Biochemist: The target is a minor tail protein: MKFSGDYLYRARVVAYPEGSHHDVDYGGEIHTEPVPGWRPPGWRPEGNYIDIMNTDEFVWPVTNQVYASRTTAKKRADLLESFGATAVVERSSRIEWPEEAAS

The starting antibody Fv, numbered sequentially along each of its heavy (H:) and light (L:) chains, is: VH: QVQLQESGGGLVNLGGSMTLSCVASGFTFSTSAMSWVRQTPEKTLELVAAINHNGKFTYYPDTLKGRVTISRDNAKKTLYLQMSSLNFEDTALYYCARALSWHAPMDYWGQGTTVTVSS VL: DIELTQSPPSLPVSLGDQVSISCRSSQSLDHENGQIQFHWYLQKPGQSPKLVIYKVSYRASGVPDRFSGSGSGTDFTLKISRVAAEDLGLYFCSQNMGKSFTFGSGTKLEIK

Modelled complex:
Amino acid sequence: MKFSGDYLYRARVVAYPEGSHHDVDYGGEIHTEPVPGWRPPGWRPEGNYIDIMNTDEFVWPVTNQVYASRTTAKKRADLLESFGATAVVERSSRIEWPEEAAS
Amino acid sequence: QVQLQESGGGLVNLGGSMTLSCVASGFTFSTSAMSWVRQTPEKTLELVAAINHNGKFTYYPDTLKGRVTISRDNAKKTLYLQMSSLNFEDTALYYCARALSWHAPMDYWGQGTTVTVSS
Amino acid sequence: DIELTQSPPSLPVSLGDQVSISCRSSQSLDHENGQIQFHWYLQKPGQSPKLVIYKVSYRASGVPDRFSGSGSGTDFTLKISRVAAEDLGLYFCSQNMGKSFTFGSGTKLEIK
């Protein structure tokens, strides 16, 4: 018995803006991380951002969340694109509940 | 090769002050956030202070505000911790730790320097 | 400050066991922008802590795929599918919400 949709959705970043990230060394392995102090053109901290984040630096939205709704994943992708990223919405394979749902 | 070398620990008197130093090498210090984390004799970890790459933003836990100062000298690739009004609960192993950005995890920790507060 | 409470405080195991370590925060770690800065560290005996999992579910460099992290809101879990000898030690969860930066109470993973 299913009470939600058959799929999960996520926003995935295909590309970040040029200059927004740099390579850093994690003890012999290179990782790509945001450049400290970089911000989207025209972006500034507004409202209570500084109070909440304890920084005036731009922080990229997290991309490791999954959603039950494609519309919600799309809003996350649009948010990422509003900051200059290229993002897509991905859909999971079909969700299968354990044997208890069989019949 | 990332290296963090803490120094300045030792025996200090109750009510006294201390300054710890951490010299960094093997990475771009001026773009990293840095922290001091202490480990008590009971093995709990406590964040003592954190500082962003240019020193504009700092963090101190409420229980330590007013007697702790974190600072950095990017030209010398050195992180500092100054504490005053030391009490017995400040006895710990003090680690210097690097984060690649302000909110990022501490991906490299030094070996620590031990501070012992005595009367 | 946001308190992180780990359970269990001690977890005796046999090598090859599957184990789970819980971390519960006193406040939701969800952000309006979706940033969850929640991490797991392992401190092996005589060593400094090392990053294992960052941002809830990403494995740090060199961490085997038998480690996995999950969670949201106030409840977070670290799983190890087949415990190896090199996995033994003291595990800490951690969060950095900008205004709060704290560690969990610790979980010792040790041989029965």
């Amino acid at each position: 018995m299913k009470f939600s949709g058959d799929y999960l959705y996520r926003a995935r970043v295909v590309a970040y803006p040029e200059g927004s990230h740099h390579d850093v060394d994690y003890g012999g392995e290179i990782h790509t991380e945001p450049v400290p102090g970089w911000r989207p053109p025209g972006w500034r901290p507004e409202g209570n951002y500084i109070d909440i984040m304890n920084t005036d630096e731009f922080v990229w939205p997290v991309t490791n969340q999954v959603y039950a709704s494609r519309t919600t994943a799309k809003k996350r992708a649009d948010l990422l694109e509003s900051f200059g990223a290229t993002a897509v919405v991905e859909r999971s394979s079909r969700i299968e509940w354990p044997e208890e749902a069989a019949s | 090769q990332v290296q963090l070398q803490e120094s300045g620990g030792g025996l200090v008197n109750l009510g006294g002050s201390m300054t710890l130093s951490c010299v960094a090498s093997g990475f771009t210090f001026s773009t990293s956030a840095m922290s001091w984390v202490r480990q008590t004799p009971e093995k709990t970890l406590e964040l003592v202070a954190a500082i962003n790459h240019n020193g504009k933003f700092t963090y101190y836990p409420d229980t330590l505000k007013g007697r702790v100062t974190i600072s950095r000298d990017n030209a010398k690739k050195t992180l500092y911790l100054q504490m005053s009004s030391l009490n017995f609960e400040d006895t710990a192993l003090y680690y210097c730790a690097r984060a690649l950005s302000w909110h990022a995890p501490m991906d490299y920790w030094g070996q620590g320097t031990t501070v012992t507060v005595s009367s | 400050d946001i308190e992180l409470t780990q359970s269990p405080p001690s977890l005796p195991v046999s090598l090859g066991d599957q184990v789970s370590i819980s971390c519960r925060s006193s406040q939701s770690l969800d952000h309006e922008n979706g940033q969850i800065q929640f991490h797991w560290y392992l401190q092996k005996p005589g060593q400094s802590p090392k990053l294992v999992i960052y941002k809830v579910s990403y494995r740090a460099s060199g961490v085997p795929d038998r480690f996995s992290g999950s969670g949201s809101g106030t409840d977070f879990t670290l799983k190890i599918s087949r415990v190896a000898a090199e996995d033994l030690g003291l595990y800490f969860c951690s969060q950095n919400m900008g205004k709060s930066f704290t560690f969990g109470s610790g979980t010792k993973l040790e041989i029965k």

Structural biologist: Every structure and outcome here is a model's prediction rather than a measurement.

Biochemist: Say we put H:Phe57→Met and H:Asp107→Gln into the binder. Gain, loss, or no real change in binding?

Structural biologist: A predicted loss, so the starting design remains the parent. H:Phe57 in CDR-H2 rests against the target's Asn54, Thr55 and Asp56, and H:Asp107 in CDR-H3 against the target's Tyr26. Neither replacement is placed reliably, so the contacts cannot say which is responsible.

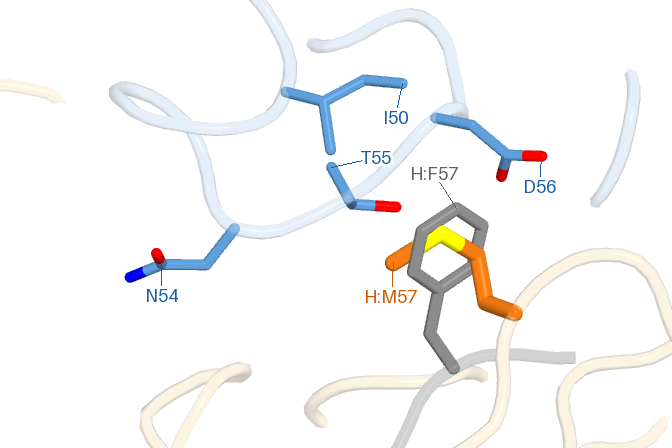
H:Phe57→Met near Ile50, Asn54, Thr55 and Asp56, with the old side chain gray, the new one orange and target residues blue. Here and below, any dashes link polar atoms that lie close in one sampled model; a bond that most other predictions lack is treated as absent in the text.

Biochemist: Is the L:Ser61→Ala mutant a better binder than the parent?

Structural biologist: No, they are predicted to be on par, and a tie leaves the parent in place. This CDR-L2 position loses its hydrogen bond to target Glu29 but still touches it, suggesting that the hydroxyl adds little.

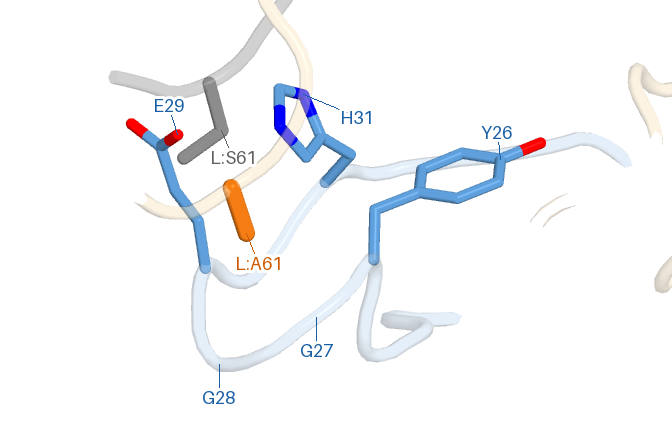
L:Ser61→Ala near target Tyr26, Gly27 and Glu29.

Biochemist: Would L:Lys55→Gln strengthen the grip on the target?

Structural biologist: No, modelled binding stays roughly where it is. L:Lys55 in CDR-L2 hydrogen-bonds to target Asn64 through its own backbone, which may make the side chain replaceable, though the glutamine's position is uncertain.

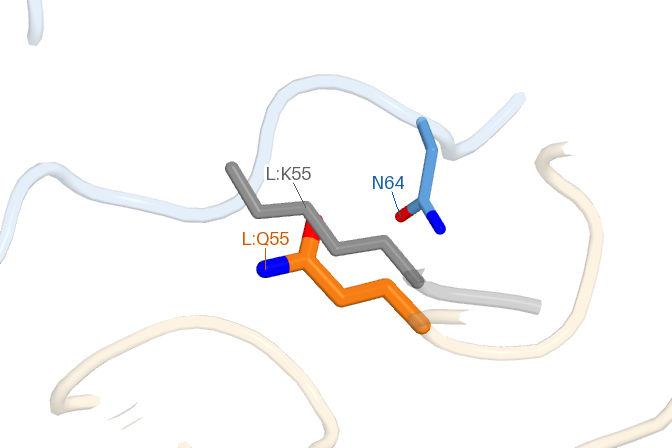
L:Lys55→Gln beside target Asn64.

Biochemist: Suppose we make L:Gly34→Asp. Gain, loss, or neither?

Structural biologist: No real change is predicted. This CDR-L1 glycine only grazes target Val62, Gln65 and Arg76. An aspartate could in principle pair with the arginine, but there is no dependable geometry to support that.

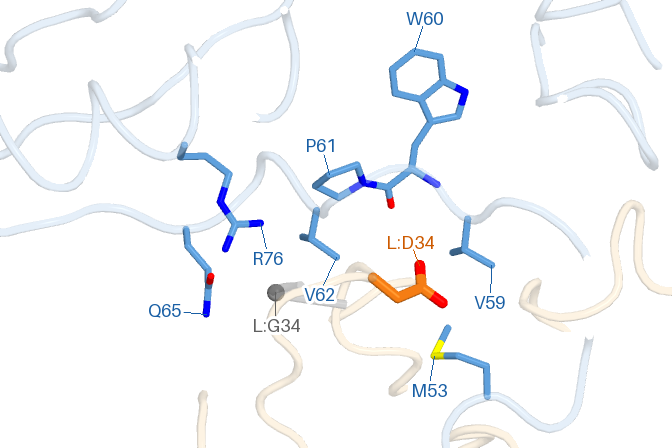
L:Gly34→Asp, laid onto the parent's pose, near target Val62, Gln65 and Arg76.

Biochemist: Does the H:His53→Lys mutant bind better than the parent?

Structural biologist: No, the predictions put them level. This CDR-H2 position trades contact with target Pro36 for a salt bridge to Glu57, while H:Asn52 loses its hydrogen bond to that glutamate and CDR-L1 contacts rearrange. The gains and losses may cancel.

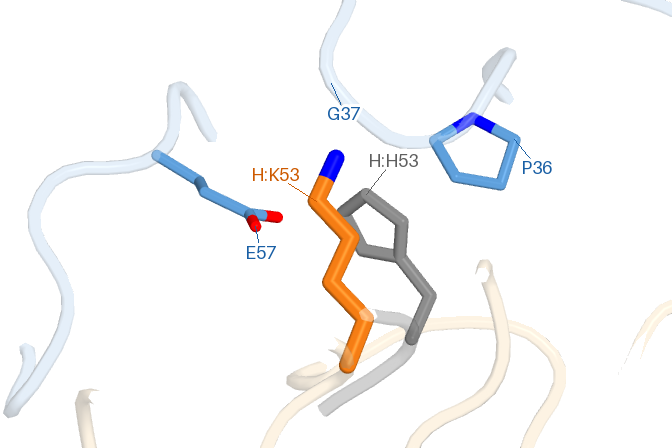
H:His53→Lys near target Pro36, Gly37 and Glu57.

Biochemist: Would L:Ile36→Trp tighten binding?

Structural biologist: No, computed binding is about the same. The isoleucine in CDR-L1 hardly reaches target Val62 and Gln65, whereas tryptophan leans on Gln65. L:Gly34 gains a backbone hydrogen bond with Val62 as L:Gln35 loses touch with it, apparently an even exchange.

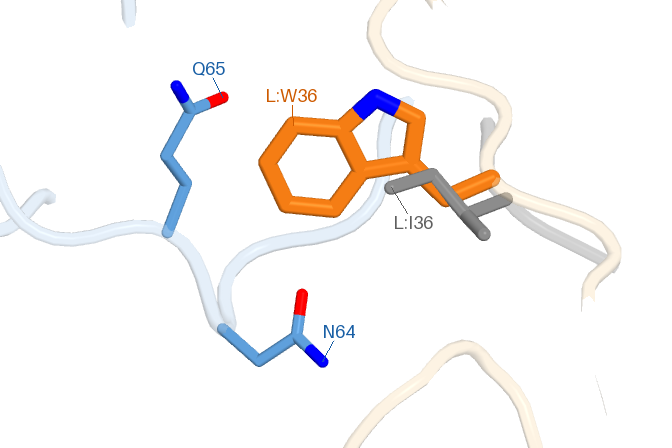
L:Ile36→Trp beside target Asn64 and Gln65.

Biochemist: Say we introduce L:Asn33→Tyr. Gain, loss, or no real change?

Structural biologist: A predicted gain, and this mutant becomes the parent. The asparagine in CDR-L1 offers a backbone hydrogen bond to target Arg76. Tyrosine instead hydrogen-bonds to Asn48 and lies against Tyr49, Ile52 and Met53 on a target helix. Covering these largely hydrophobic side chains with a ring plausibly outweighs losses elsewhere, including the bond from L:Lys99 to target Asp51.

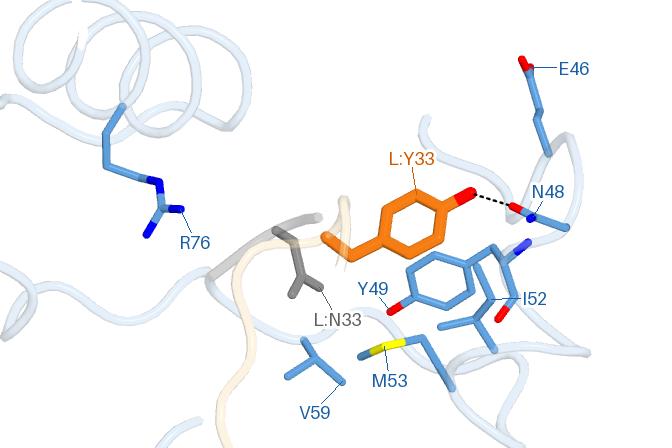
L:Asn33→Tyr among target Asn48, Tyr49, Ile52, Met53 and Arg76.

Biochemist: Is the H:His53→Arg version better than this parent?

Structural biologist: Yes, it is predicted to bind better, and the edit is kept. In this parent the histidine hydrogen-bonds to target Glu57. Arginine makes a salt bridge there and also contacts Pro36. Lysine makes only the bridge, so doing both may be what counts, although that mutant has a different parent.

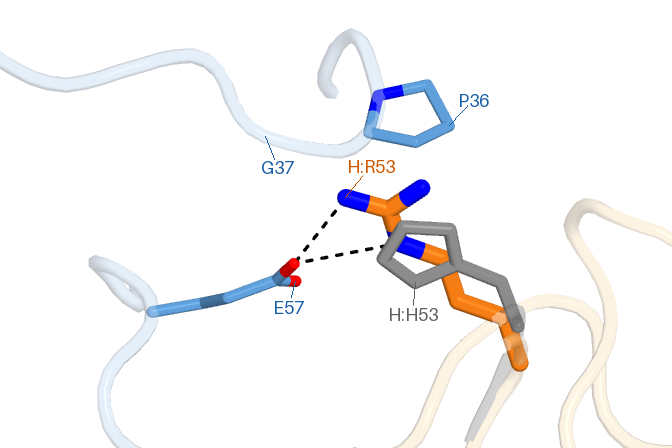
H:His53→Arg near target Pro36, Gly37 and Glu57.

Biochemist: Would H:Arg53→His with L:Gly34→Val strengthen the grip?

Structural biologist: No, the modelled grip weakens, so both are dropped. Histidine still touches target Pro36 but reduces the Glu57 salt bridge to a hydrogen bond. Valine meets target Met53 in place of glycine's backbone bond with Val62. The pose also shifts, costing H:Thr58 and H:Trp102 contacts around target Asn54. Undoing the arginine probably contributes, while valine's share is unclear.

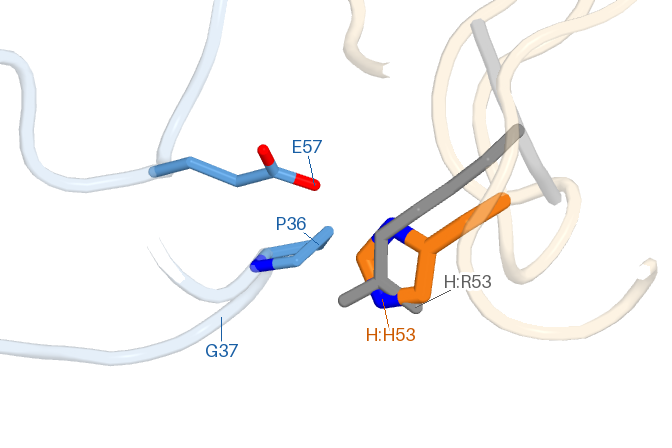
H:Arg53→His near target Pro36, Gly37 and Glu57.

Biochemist: Suppose we combine H:Phe57→Gly and L:Ser57→Tyr. Gain, loss, or neither?

Structural biologist: A large predicted loss, and the parent stands. Glycine removes a ring that covers target Ile50, Asn54, Thr55 and Asp56, while tyrosine replaces a small CDR-L2 serine hydrogen-bonded to Asn64. Lost packing or crowding could each hurt, but neither new residue can be located with confidence.

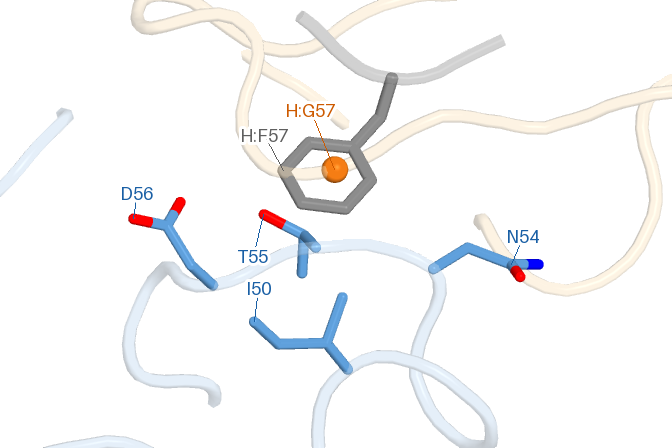
H:Phe57→Gly near target Ile50, Asn54, Thr55 and Asp56.

Biochemist: Does the mutant with L:Tyr33→Asp and L:Gln35→Glu outdo the parent?

Structural biologist: No, it is predicted to be a far poorer binder and is set aside. In the parent, L:Tyr33 covers target Tyr49, Ile52 and Met53, and L:Gln35 touches Met53 and Val59 and hydrogen-bonds to the Trp60 backbone. The replacements have no trustworthy placement, but carboxylates are costly to strip of water and probably suit this hydrophobic patch badly.

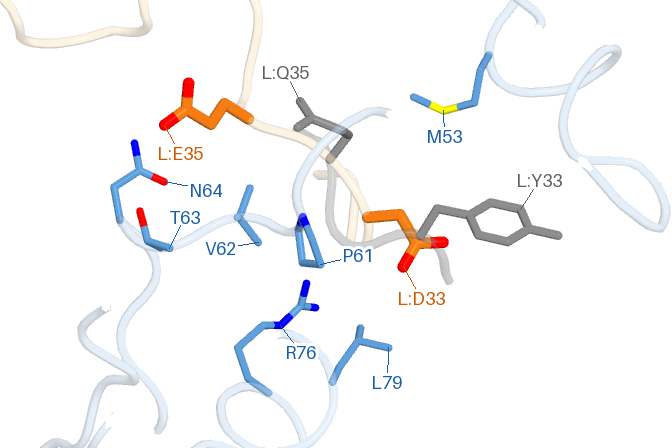
L:Tyr33→Asp and L:Gln35→Glu near target Met53, Pro61, Val62 and Arg76.

Biochemist: Would H:Asp107→Tyr with L:Ala60→Phe give a firmer hold?

Structural biologist: Yes, computed binding strengthens, and both join the parent. The aspartate only brushes target Tyr26, and the CDR-L2 alanine has no lasting contact. Both new rings settle against Tyr26, as does the framework's L:Tyr54, and L:Phe60 also meets target Gly27. This aromatic cluster likely explains the gain, though neither edit can be credited alone.

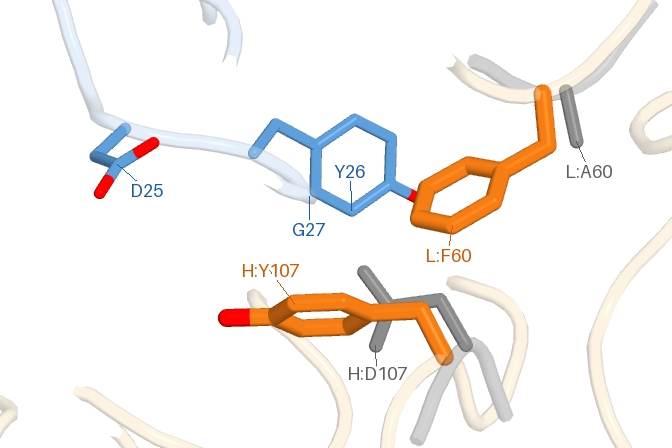
H:Asp107→Tyr and L:Ala60→Phe near target Asp25, Tyr26 and Gly27.

Biochemist: Say we add L:His31→Phe. Gain, loss, or no real change?

Structural biologist: No real change is expected, so histidine stays. It touches target Ile52 from CDR-L1, and phenylalanine reaches Met53 as well. Losing the hydrogen bonds from L:Tyr33 to target Asn48 and from L:Gly34 to Val62 may offset that.

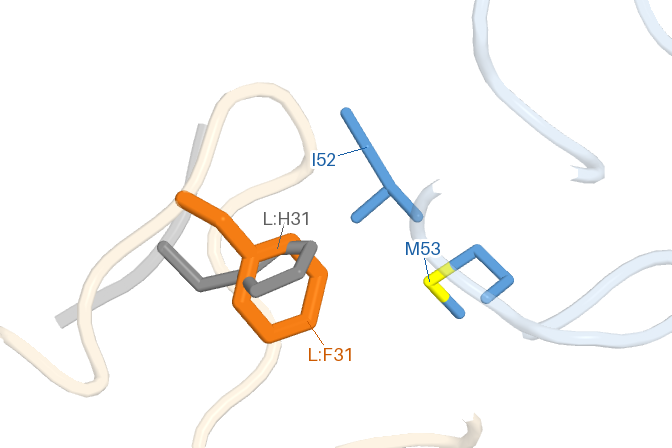
L:His31→Phe beside target Ile52 and Met53.

Biochemist: Is the version with H:Phe57→Trp and H:His103→Phe a better binder than the parent?

Structural biologist: No, it is predicted to be much poorer, and neither edit is kept. Tryptophan retains the old ring's contacts and adds a hydrogen bond to target Asp56. In CDR-H3, H:Phe103 touches target Met53 and Val59 but cannot make histidine's hydrogen bond to the Met53 backbone. H:Trp102 also loses packing against target Asn54, and L:Tyr54 against Tyr26. The missing bond or the added bulk could be at fault.

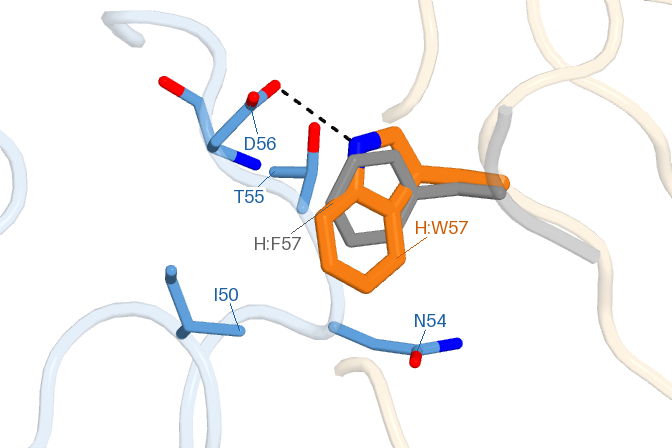
H:Phe57→Trp near target Ile50, Asn54, Thr55 and Asp56.

Biochemist: Would H:Phe57→Tyr with L:Gly34→Leu strengthen the grip?

Structural biologist: Yes, the modelled grip is stronger, and both are carried forward. Tyrosine keeps the ring's contacts and adds a hydrogen bond to the backbone of target Asp56. Leucine gives up glycine's bond with target Val62 to rest on Met53, and its CDR-L1 neighbours form new hydrogen bonds to Val59, Gln65 and Arg76. Valine also reaches Met53 in a losing mutant, so that contact is no guarantee.

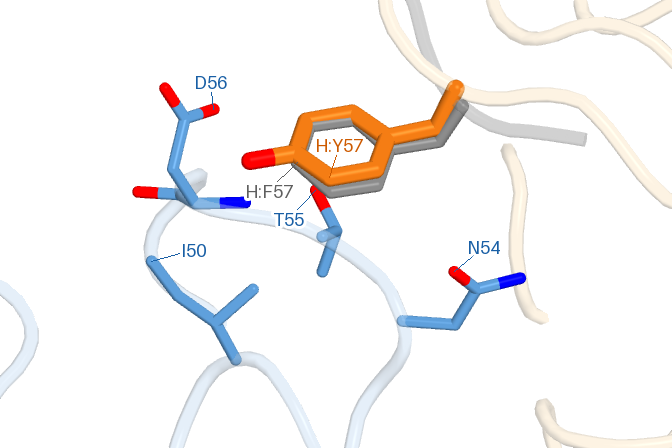
H:Phe57→Tyr near target Ile50, Asn54, Thr55 and Asp56.

Biochemist: Suppose we make H:Tyr57→Phe and H:Thr58→Asn. Gain, loss, or neither?

Structural biologist: Neither, by prediction, so the parent is unchanged. The ring keeps its packing without the bond to target Asp56, and H:Asn58, like the threonine, merely skims Asn54. This hints that L:Leu34 matters more than the hydroxyl in the previous gain, though the second edit clouds the comparison.

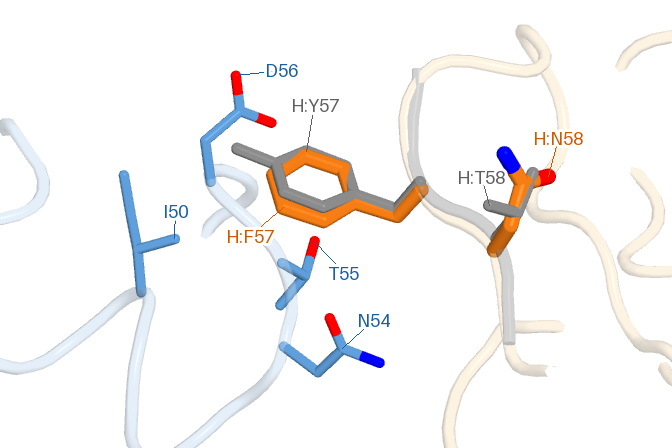
H:Tyr57→Phe and H:Thr58→Asn near target Ile50, Asn54, Thr55 and Asp56.

Biochemist: Does the H:Lys56→Arg mutant bind better than the parent?

Structural biologist: No, their predicted binding is similar, and lysine stays. Both form a salt bridge from CDR-H2 to target Asp56, although arginine lacks lysine's packing there. Either positive side chain seems to serve.

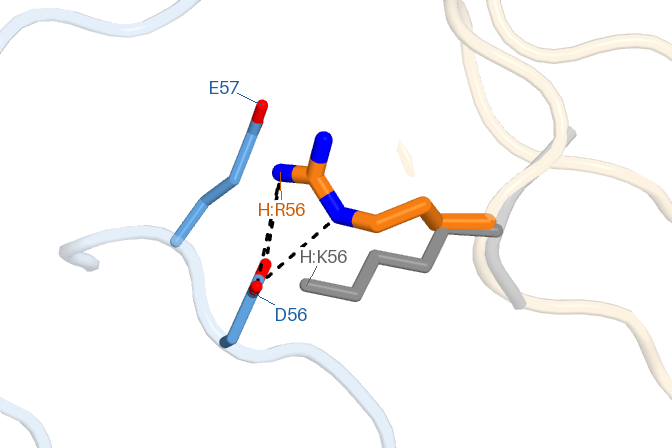
H:Lys56→Arg beside target Asp56 and Glu57.

Biochemist: Which design comes out best overall?

Structural biologist: The one carrying H:His53→Arg, H:Phe57→Tyr, H:Asp107→Tyr, L:Asn33→Tyr, L:Gly34→Leu and L:Ala60→Phe. It is predicted to bind far better than the starting design, with a confidently modelled interface. Its sequence is: VH: QVQLQESGGGLVNLGGSMTLSCVASGFTFSTSAMSWVRQTPEKTLELVAAINRNGKYTYYPDTLKGRVTISRDNAKKTLYLQMSSLNFEDTALYYCARALSWHAPMYYWGQGTTVTVSS VL: DIELTQSPPSLPVSLGDQVSISCRSSQSLDHEYLQIQFHWYLQKPGQSPKLVIYKVSYRFSGVPDRFSGSGSGTDFTLKISRVAAEDLGLYFCSQNMGKSFTFGSGTKLEIK

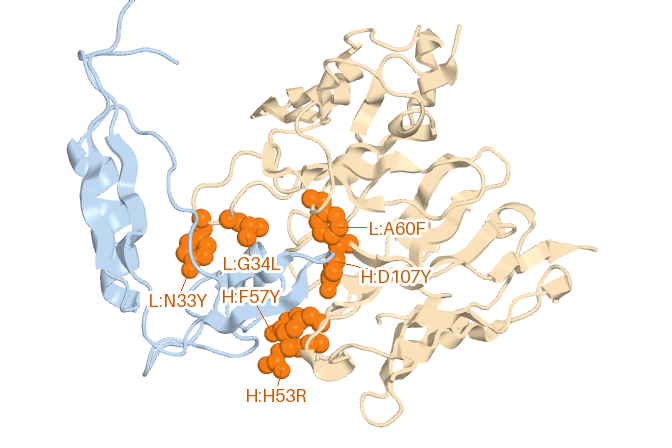
The final complex, with the target pale blue, the binder pale orange and side chains that differ from the start as orange spheres.

Biochemist: What does this target want from a binder?

Structural biologist: The predictions favor aromatic cover on three patches. H:Tyr107 and L:Phe60 join L:Tyr54 around target Tyr26. L:Tyr33 and L:Leu34 cover target Met53, with the tyrosine now also lying along Val59, Trp60 and Pro61. H:Tyr57, where phenylalanine appears comparable, spans target Ile50 and Asn54 through Asp56.

They also favor positive side chains facing the acidic pair: H:Arg53 for target Glu57 and nearby Pro36, and H:Lys56 or arginine for Asp56. H:Trp102 and H:His103 supply hydrogen bonds to the target backbone at Asn54 and Met53, which look worth preserving.

They argue against acids in place of L:Tyr33 and L:Gln35, against removing the ring at H:57, and against enlarging it to tryptophan while swapping H:His103 for phenylalanine. Each warning comes from paired edits, so the blame on any single residue remains an inference.